Q: The target is a PrcB C-terminal domain-containing protein from Flavobacterium: MKQNRKVLQPKPETMKHILLIFALLLALTSCENDDLPQSDVQFSLVGKGDSFPNDKSVAQRHLIIKDSVNWNNLIDEMDASSNLTKDLREISIDFSKFQIIAIIDKTQNNGGHSIDVVEMSENRNTIIVKVEKLKDGNLTPKLSRPYDIVKMPKTTKKIVFEQ

The starting minibinder is: MPPPTAAQRAEYEKLLREGYRLVREYDEIAGSDSEADRRERRRLWGDFLMLFGIVLFRYRNGLVSDEDFREFLRVLRRIARLRQ

Modelled complex:
């Protein structure tokens, strides 16, 4: 994999040309994409890690949190045995404007795993949340439970998780 | 122009997955002001621009569909927003 990239790596002066092409493409796509019927959905990282409290679950969980009651329940779960929520980028969420997507993996037998929301897009009736496991583990012998928590605009559209 | 083959789509998907990885690693340290994380963000950005160059080259040569290239542009816009 890396060997193929080295064959295709551009030189430093080619990097400057790529930057100019990037700026032109970004200007074209940004100016022309305001009204696309199928578009990316912005989302921001609230917190991720691999130490979600273990409950011996063998299943991945997907949570759509639309109010402070359910958000506080998740916070209470995360803080049940440690101060995990101290690492969140925000705790106070305006649920009149936003909602939370939380993806919590099953318990893993080693470290170095992740679970990641990599993209959100929308079509006419649906938000598609794309989930990947970008890190597949290392040799660290510990129990871990990967999670990813993101904030998105509040929506009434159906949310479908793609993995 | 004929559509990309299944093998060419599979190669694109590998590039897309690498793009996702770079953006996610960038996002994990985007809020940090430490000198080490600033250096790492610059390195990740450089790697992403090299990846974009490869995807753009393949697109110009008909190896990546318009739809797939638009998908990669969404990844590019995401990392660009994280840099602001």
């Amino acid at each position: 994999m890396k060997q193929n990239r080295k064959v295709l790596q551009p030189k430093p002066e080619t990097m400057k040309h790529i930057l100019l092409i990037f700026a032109l493409l970004l200007a074209l796509t940004s100016c022309e994409n305001d009204d696309l019927p199928q578009s990316d959905v912005q989302f921001s990282l609230v917190g991720k890690g691999d130490s979600f409290p273990n409950d011996k679950s063998v299943a991945q969980r997907h949570l759509i949190i639309k109010d402070s009651v359910n958000w506080n329940n998740l916070i209470d779960e995360m803080d049940a045995s440690s101060n995990l929520t101290k690492d969140l980028r925000e705790i106070s969420i305006d649920f009149s404007k936003f909602q939370i997507i939380a993806i919590i993996d099953k318990t893993q037998n080693n470290g170095g795993h992740s679970i990641d929301v990599v993209e959100m897009s929308e079509n006419r009736n649906t938000i598609i949340v794309k989930v990947e496991k970008l890190k597949d583990g290392n040799l660290t012998p510990k129990l871990s439970r990967p999670y990813d928590i993101v904030k998105m605009p509040k929506t009434t559209k159906k949310i479908v998780f793609e993995q | 122009m004929p559509p990309p083959t299944a093998a060419q789509r599979a190669e694109y998907e590998k590039l897309l997955r690498e793009g996702y990885r770079l953006v996610r690693e960038y996002d994990e340290i985007a809020g940090s002001d430490s000198e080490a994380d600033r250096r790492e963000r610059r390195r990740l950005w450089g790697d992403f621009l090299m990846l974009f160059g490869i995807v753009l080259f393949r697109y110009r040569n008909g190896l990546v569909s318009d739809e797939d290239f638009r998908e990669f542009l969404r990844v590019l816009r995401r990392i660009a927003r994280l840099r602001q």

A: Every structure and binding outcome here is predicted rather than measured.

Q: Binder Y20 lies against target V118, K130, E132 and L134 and hydrogen-bonds to E119 and K130, while binder L76 rests on target F22. Does the Y20F, L76Y mutant enhance binding?

A: No, predicted binding falls sharply, so the starting design remains the template, the best so far and the base for further swaps. No reliable pose emerges. Phenylalanine lacks the hydroxyl for those hydrogen bonds, a plausible cause, though L76Y may contribute.

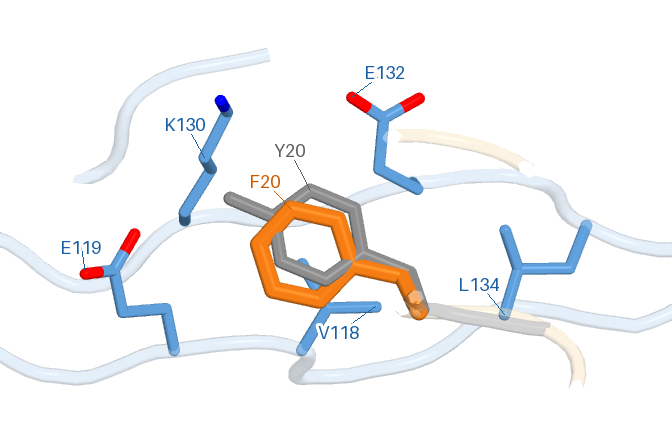
Y20F is overlaid on the template's pose, with the old side chain gray, the new one orange, and target V118, E119, K130, E132 and L134 blue. Here and below, any dashes link polar atoms that lie close in one sampled model; the description keeps to bonds found in a majority of the models.

Q: Binder E28 and R81 form salt bridges with target K48 and D40, respectively. Binder F52 grazes target I18, F22 and L25, and binder E18 has no steady partner. Do E18Q, E28W, F52V and R81M make a better or a worse binder?

A: A worse one, by prediction. It docks differently, with Q18 against target L134 and K135, and W28 against target F43, S44 and L45. Both salt bridges disappear, which may outweigh the new packing.

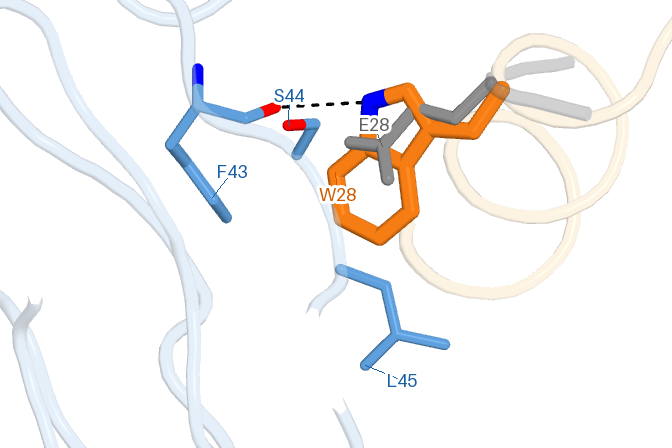
E28W appears beside target F43, S44 and L45, with the old binder overlaid on the new pose.

Q: Binder M50 touches target P10, and binder R78 lies against target F43 and hydrogen-bonds to its backbone. Do M50S and R78N, with E18F and F52W at the two peripheral positions just described, reduce the hold on the target?

A: Yes, the modelled hold is greatly reduced. With no trustworthy pose, the new contacts are unknown. Asparagine may be too short to replace R78, but any of the four swaps could be responsible.

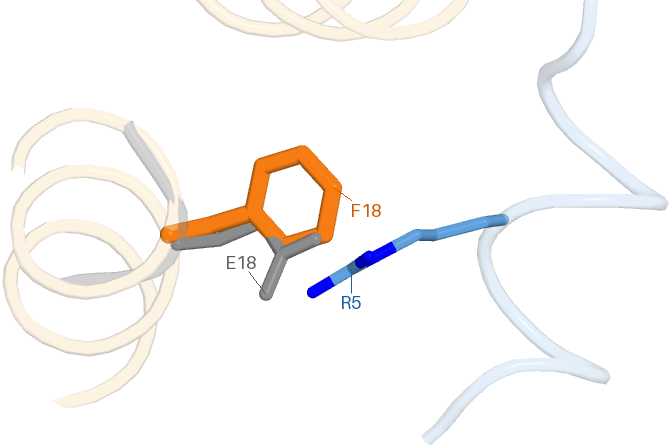
E18F is overlaid on the template's pose near target R5.

Q: Binder V23 and I54 make no steady contact with the target. If V23I and I54K were made, would binding suffer?

A: Yes, it is expected to suffer. Neither new residue finds a partner, but the pose shifts: binder W45 and L49 meet target L24, while binder R24 leaves target L134. The effect looks indirect, perhaps from putting a charge at a hydrophobic position in helix 2.

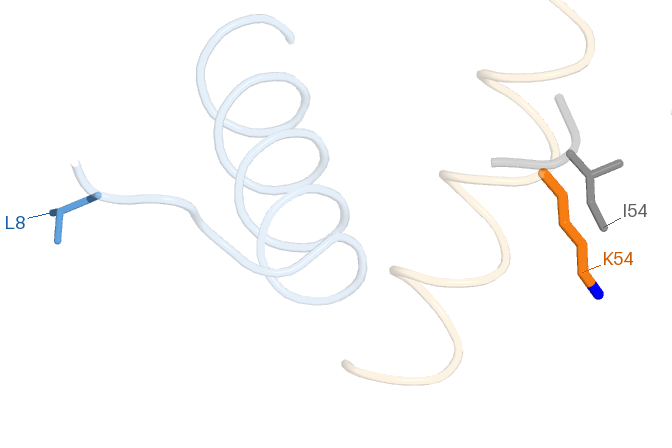
I54K is shown with target L8.

Q: Binder D27 touches target L45 and holds target R89 through a salt bridge and a backbone hydrogen bond. Binder A80 has no stable contact. Does the D27E, A80L mutant enhance binding?

A: Yes, it enhances predicted binding and becomes the template. In a shifted pose, E27 loses the salt bridge, keeps the other contacts and adds a hydrogen bond to the backbone of target L45. Glutamate's extra carbon probably supplies the reach. L80 stays unengaged, though an indirect contribution is possible.

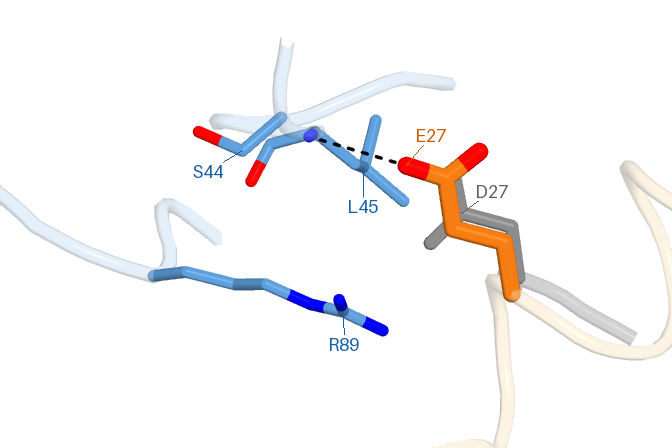
D27E is shown with target S44, L45 and R89.

Q: Neither E13 in the binder's helix 1 nor D66 in its helix 3 has a steady target partner. Do E13K and D66R make it better or worse?

A: Better, according to the prediction, and both swaps join the template. K13 finds no partner and R66 only brushes target S30, so the contacts explain little. Trading two acids for two bases may suit nearby acidic target residues such as D34 and D35.

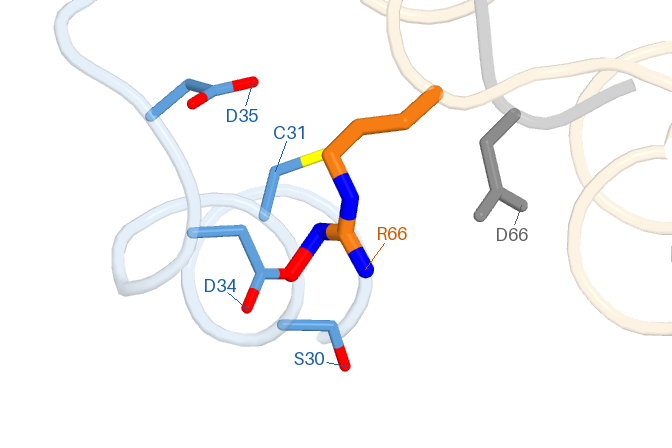
D66R is shown with target S30, C31, D34 and D35.

Q: Binder L49 now rests on target L20, and binder R58 is unengaged. Do L49M and R58K loosen the hold?

A: No, the computed hold is about the same, and the template stays. M49 only skims target L20, and K58 remains free. Both swaps preserve the side chain's general character, which may be why they are tolerated.

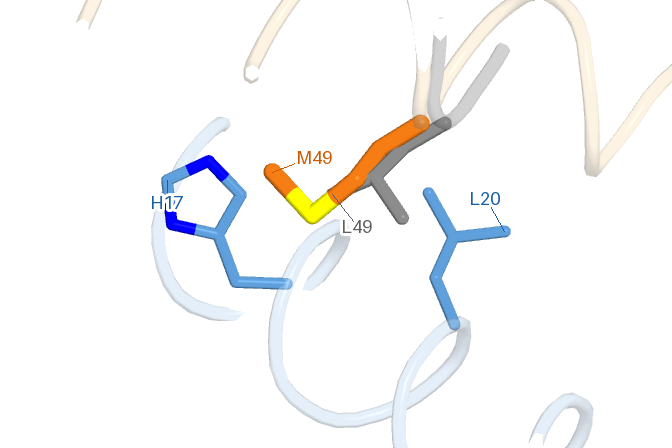
L49M is shown with target H17 and L20.

Q: In this template, D47 and M50 of helix 2 have no lasting target contacts. Would binding suffer with D47L and M50G?

A: No, it is predicted to hold steady, and neither swap is kept. The new residues are equally unengaged, suggesting that the interface asks little of these positions.

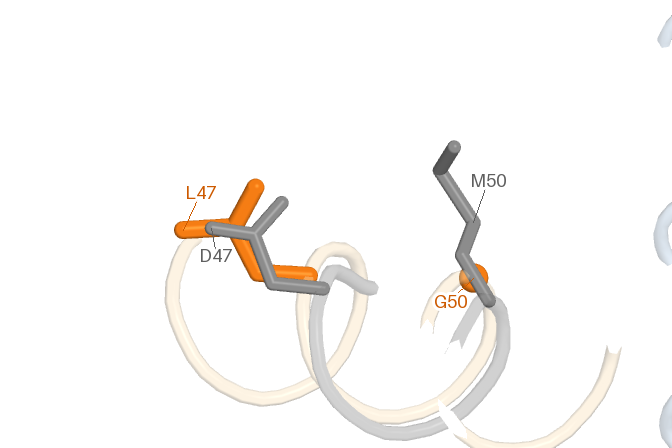
M50G and D47L are shown with no target residue close enough to draw.

Q: Binder Y20 still sits among target V118, E119, K130, E132 and L134, and binder L73 grazes target C31. Does the Y20G, L73I mutant enhance binding?

A: No, modelled binding drops steeply, with no dependable pose. Glycine removes both ring and hydroxyl and tends to destabilize helices, so it is a likelier cause than the conservative L73I.

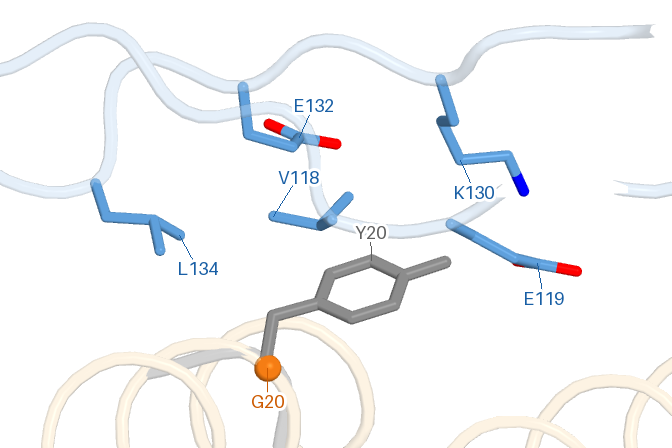
Y20G is overlaid on the template's pose beside target V118, E119, K130, E132 and L134.

Q: Binder R66 brushes target S30, while binder R74 lies against target D40 and E119, forming a salt bridge with the latter. Do R66K and R74A make a better or a worse binder?

A: Neither; the prediction is comparable, so the template stands. K66 has no steady partner, and A74 hardly reaches the two target acids. That salt bridge appears dispensable, however useful it looks.

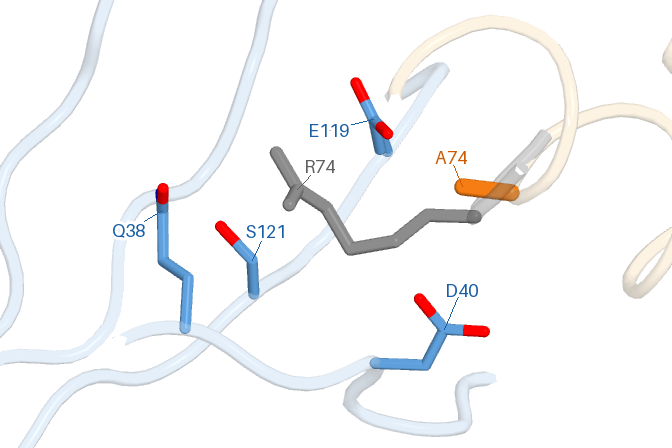
R74A is shown with target Q38, D40, E119 and S121.

Q: Binder R17 forms salt bridges with target E132 and D136, R24 with target D116 and D148, and E71 with target K130. Binder E27 hydrogen-bonds to the backbone of target L45. Do R17H, R24N, E27S and E71K reduce the hold?

A: Yes, the predicted hold is reduced. All those interactions vanish, although N24 hydrogen-bonds to target K48 and D116, and S27 keeps a backbone hydrogen bond with target R89. Lost charge pairing is a likely reason, but no single swap can be blamed.

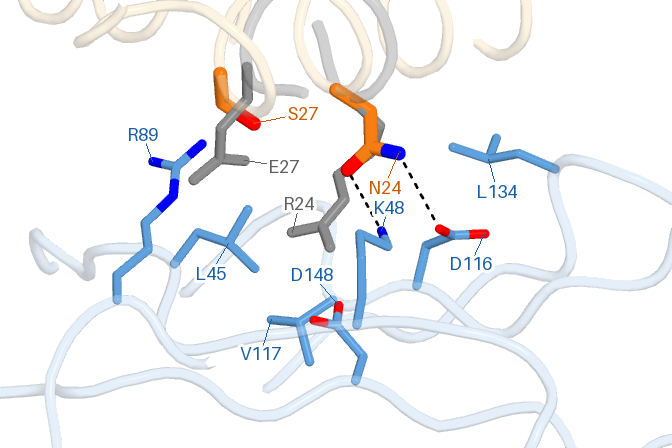
R24N and E27S are shown with target L45, K48, R89, D116, V117, L134 and D148.

Q: Binder R60 has no regular partner, and R66 has just its light touch on target S30. If R60K and R66Q were made, would binding suffer?

A: No, it is expected to stay level, and the template is unchanged. The pose shifts, with K60 grazing target F22 and Q66 grazing target D34. Position 66 apparently needs no positive charge, so the earlier gain may reflect removal of its aspartate, or E13K.

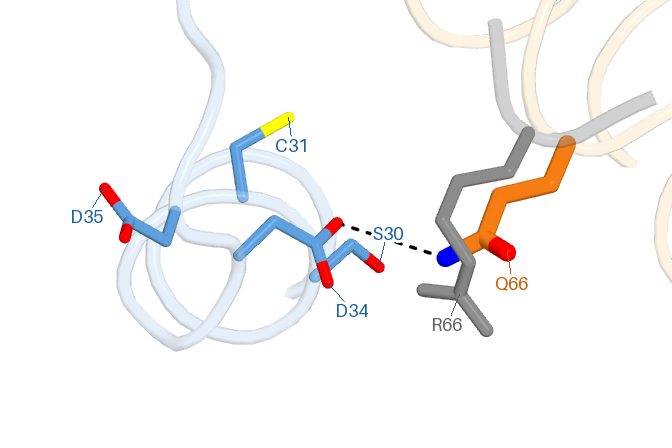
R66Q is shown with target S30, C31, D34 and D35.

Q: Binder L22, R42 and G46 lack steady target contacts, and L49 leans on target L20. Does the L22A, R42E, G46D, L49M mutant enhance binding?

A: Yes, computed binding improves, and this is the new template. D46 forms a salt bridge with target K16, M49 settles on target L19, and binder R21 gains a hydrogen bond to the backbone of target L134. A22 and E42 remain free. The new charge pair is a plausible contributor, especially as the earlier mutant containing L49M brings no gain, but its effect is not isolated.

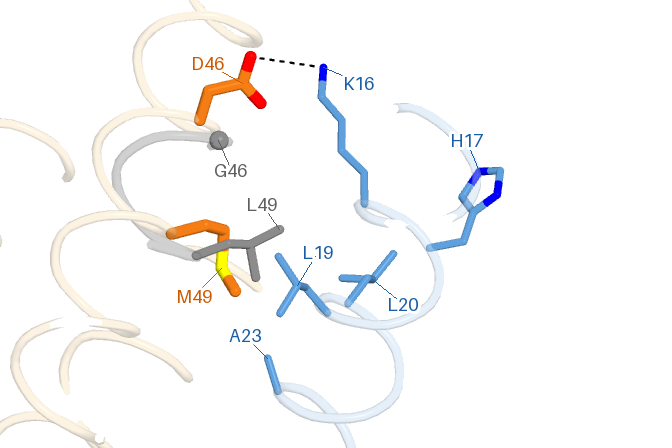
L49M and G46D are shown with target K16, H17, L19, L20 and A23.

Q: Besides pairing with target E132 and D136, binder R17 touches target L134 and hydrogen-bonds to the backbone of target K133. Binder R77 pairs with target D40. Do R17T and R77L make a better or a worse binder?

A: A far worse one, as modelled. T17 scarcely reaches target L134, and L77 has no partner. Binder M49 picks up target L20, but that apparently cannot offset losing salt bridges at two separate acidic sites.

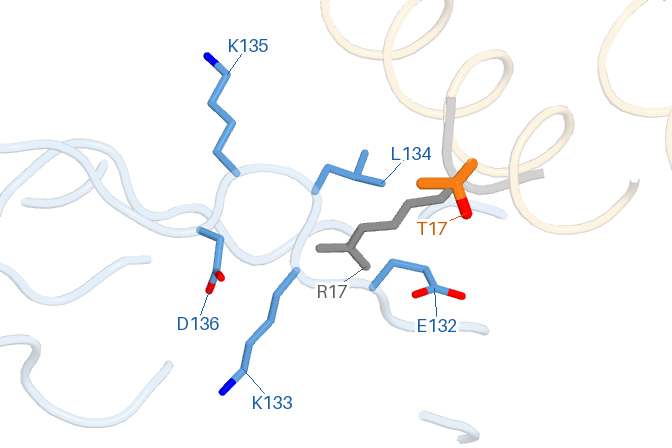
R17T is shown with target E132, K133, L134, K135 and D136.

Q: Binder E27 engages target L45 and R89, and binder L76 now sits against target A23. Do E27R and L76R weaken the hold?

A: Yes, the predicted hold is much weaker. The pose shifts, R27 makes only glancing contacts, and R76 makes no steady ones. Binder R24 also loses target D148 and the backbone of target V117. Arginine probably fits poorly both near the target's positive R89 and against its hydrophobic helix.

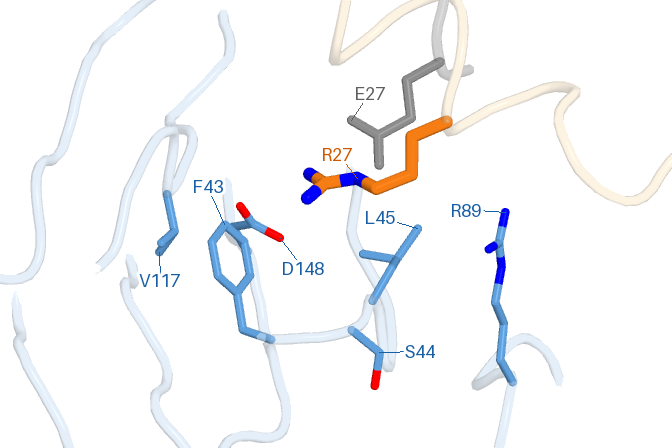
E27R is shown with target F43, S44, L45, R89, V117 and D148.

Q: Binder Y20 retains its packing and its hydrogen bonds to target E119 and K130, and L76 touches target A23. Binder I29 skims target R89, and binder L16 is unengaged. Would binding suffer with L16I, Y20R, I29V and L76K?

A: Yes, it is predicted to suffer badly, and no credible pose is found. Arginine may be unable to reproduce tyrosine's ring packing, and lysine puts a charge at a hydrophobic contact, though the four effects cannot be separated.

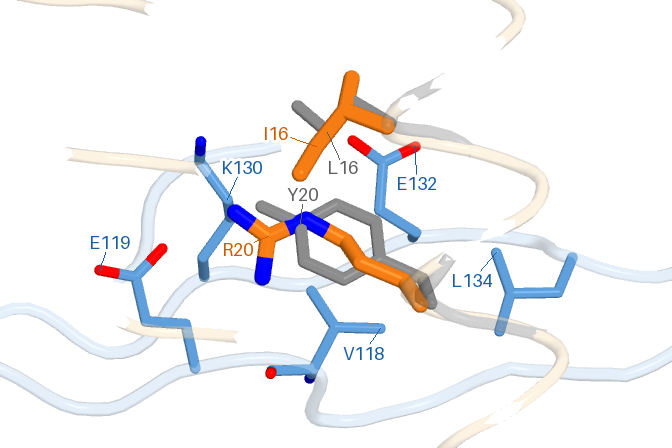
Y20R and L16I are overlaid on the template's pose beside target V118, E119, K130, E132 and L134.

Q: Which design is best overall?

A: The template carrying E13K, L22A, D27E, R42E, G46D, L49M, D66R and A80L has a confidently modelled interface and is predicted to bind far better than the start: MPPPTAAQRAEYKKLLREGYRAVREYEEIAGSDSEADRRERERLWDDFMMLFGIVLFRYRNGLVSREDFREFLRVLRRILRLRQ

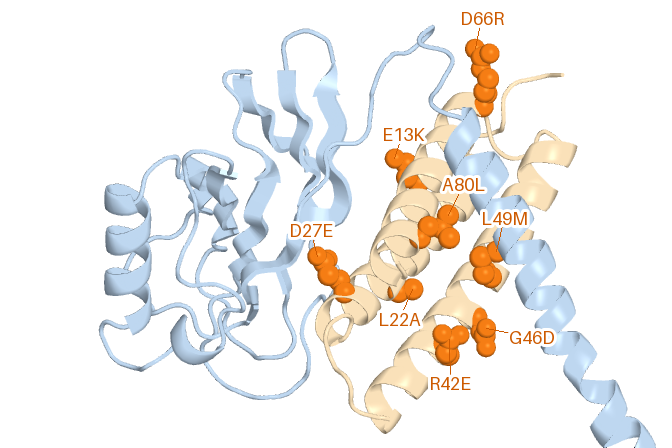
The whole final complex shows the target in pale blue, the binder in pale orange, and side chains that differ from the start as orange spheres.

Q: What does this target want from a binder?

A: The predictions favor a helix 1 with tyrosine at 20, packing on the target's strands and hydrogen-bonding to target E119 and K130. They favor arginines on either side, at 17 for target E132 and D136 and at 24 for target D116 and D148. Glutamates at 27 and 28 reach the backbone of target L45 and the charge of target K48.

In helices 2 and 3, the favored design sets hydrophobic residues at 49, 52, 56 and 76 against target L19, F22 and A23, with aspartate at 46 for target K16. Arginines at 77 and 81 pair with target D40, and another at 78 holds target F43. Binder positions 47, 50, 58, 60, 66 and 74 appear to tolerate some change.

The predictions argue against replacing binder Y20, shortening the arginines at 17, 24, 77, 78 and 81, or placing positive charge at 27 or 76. Every mutant combines swaps, so each of these preferences remains an inference.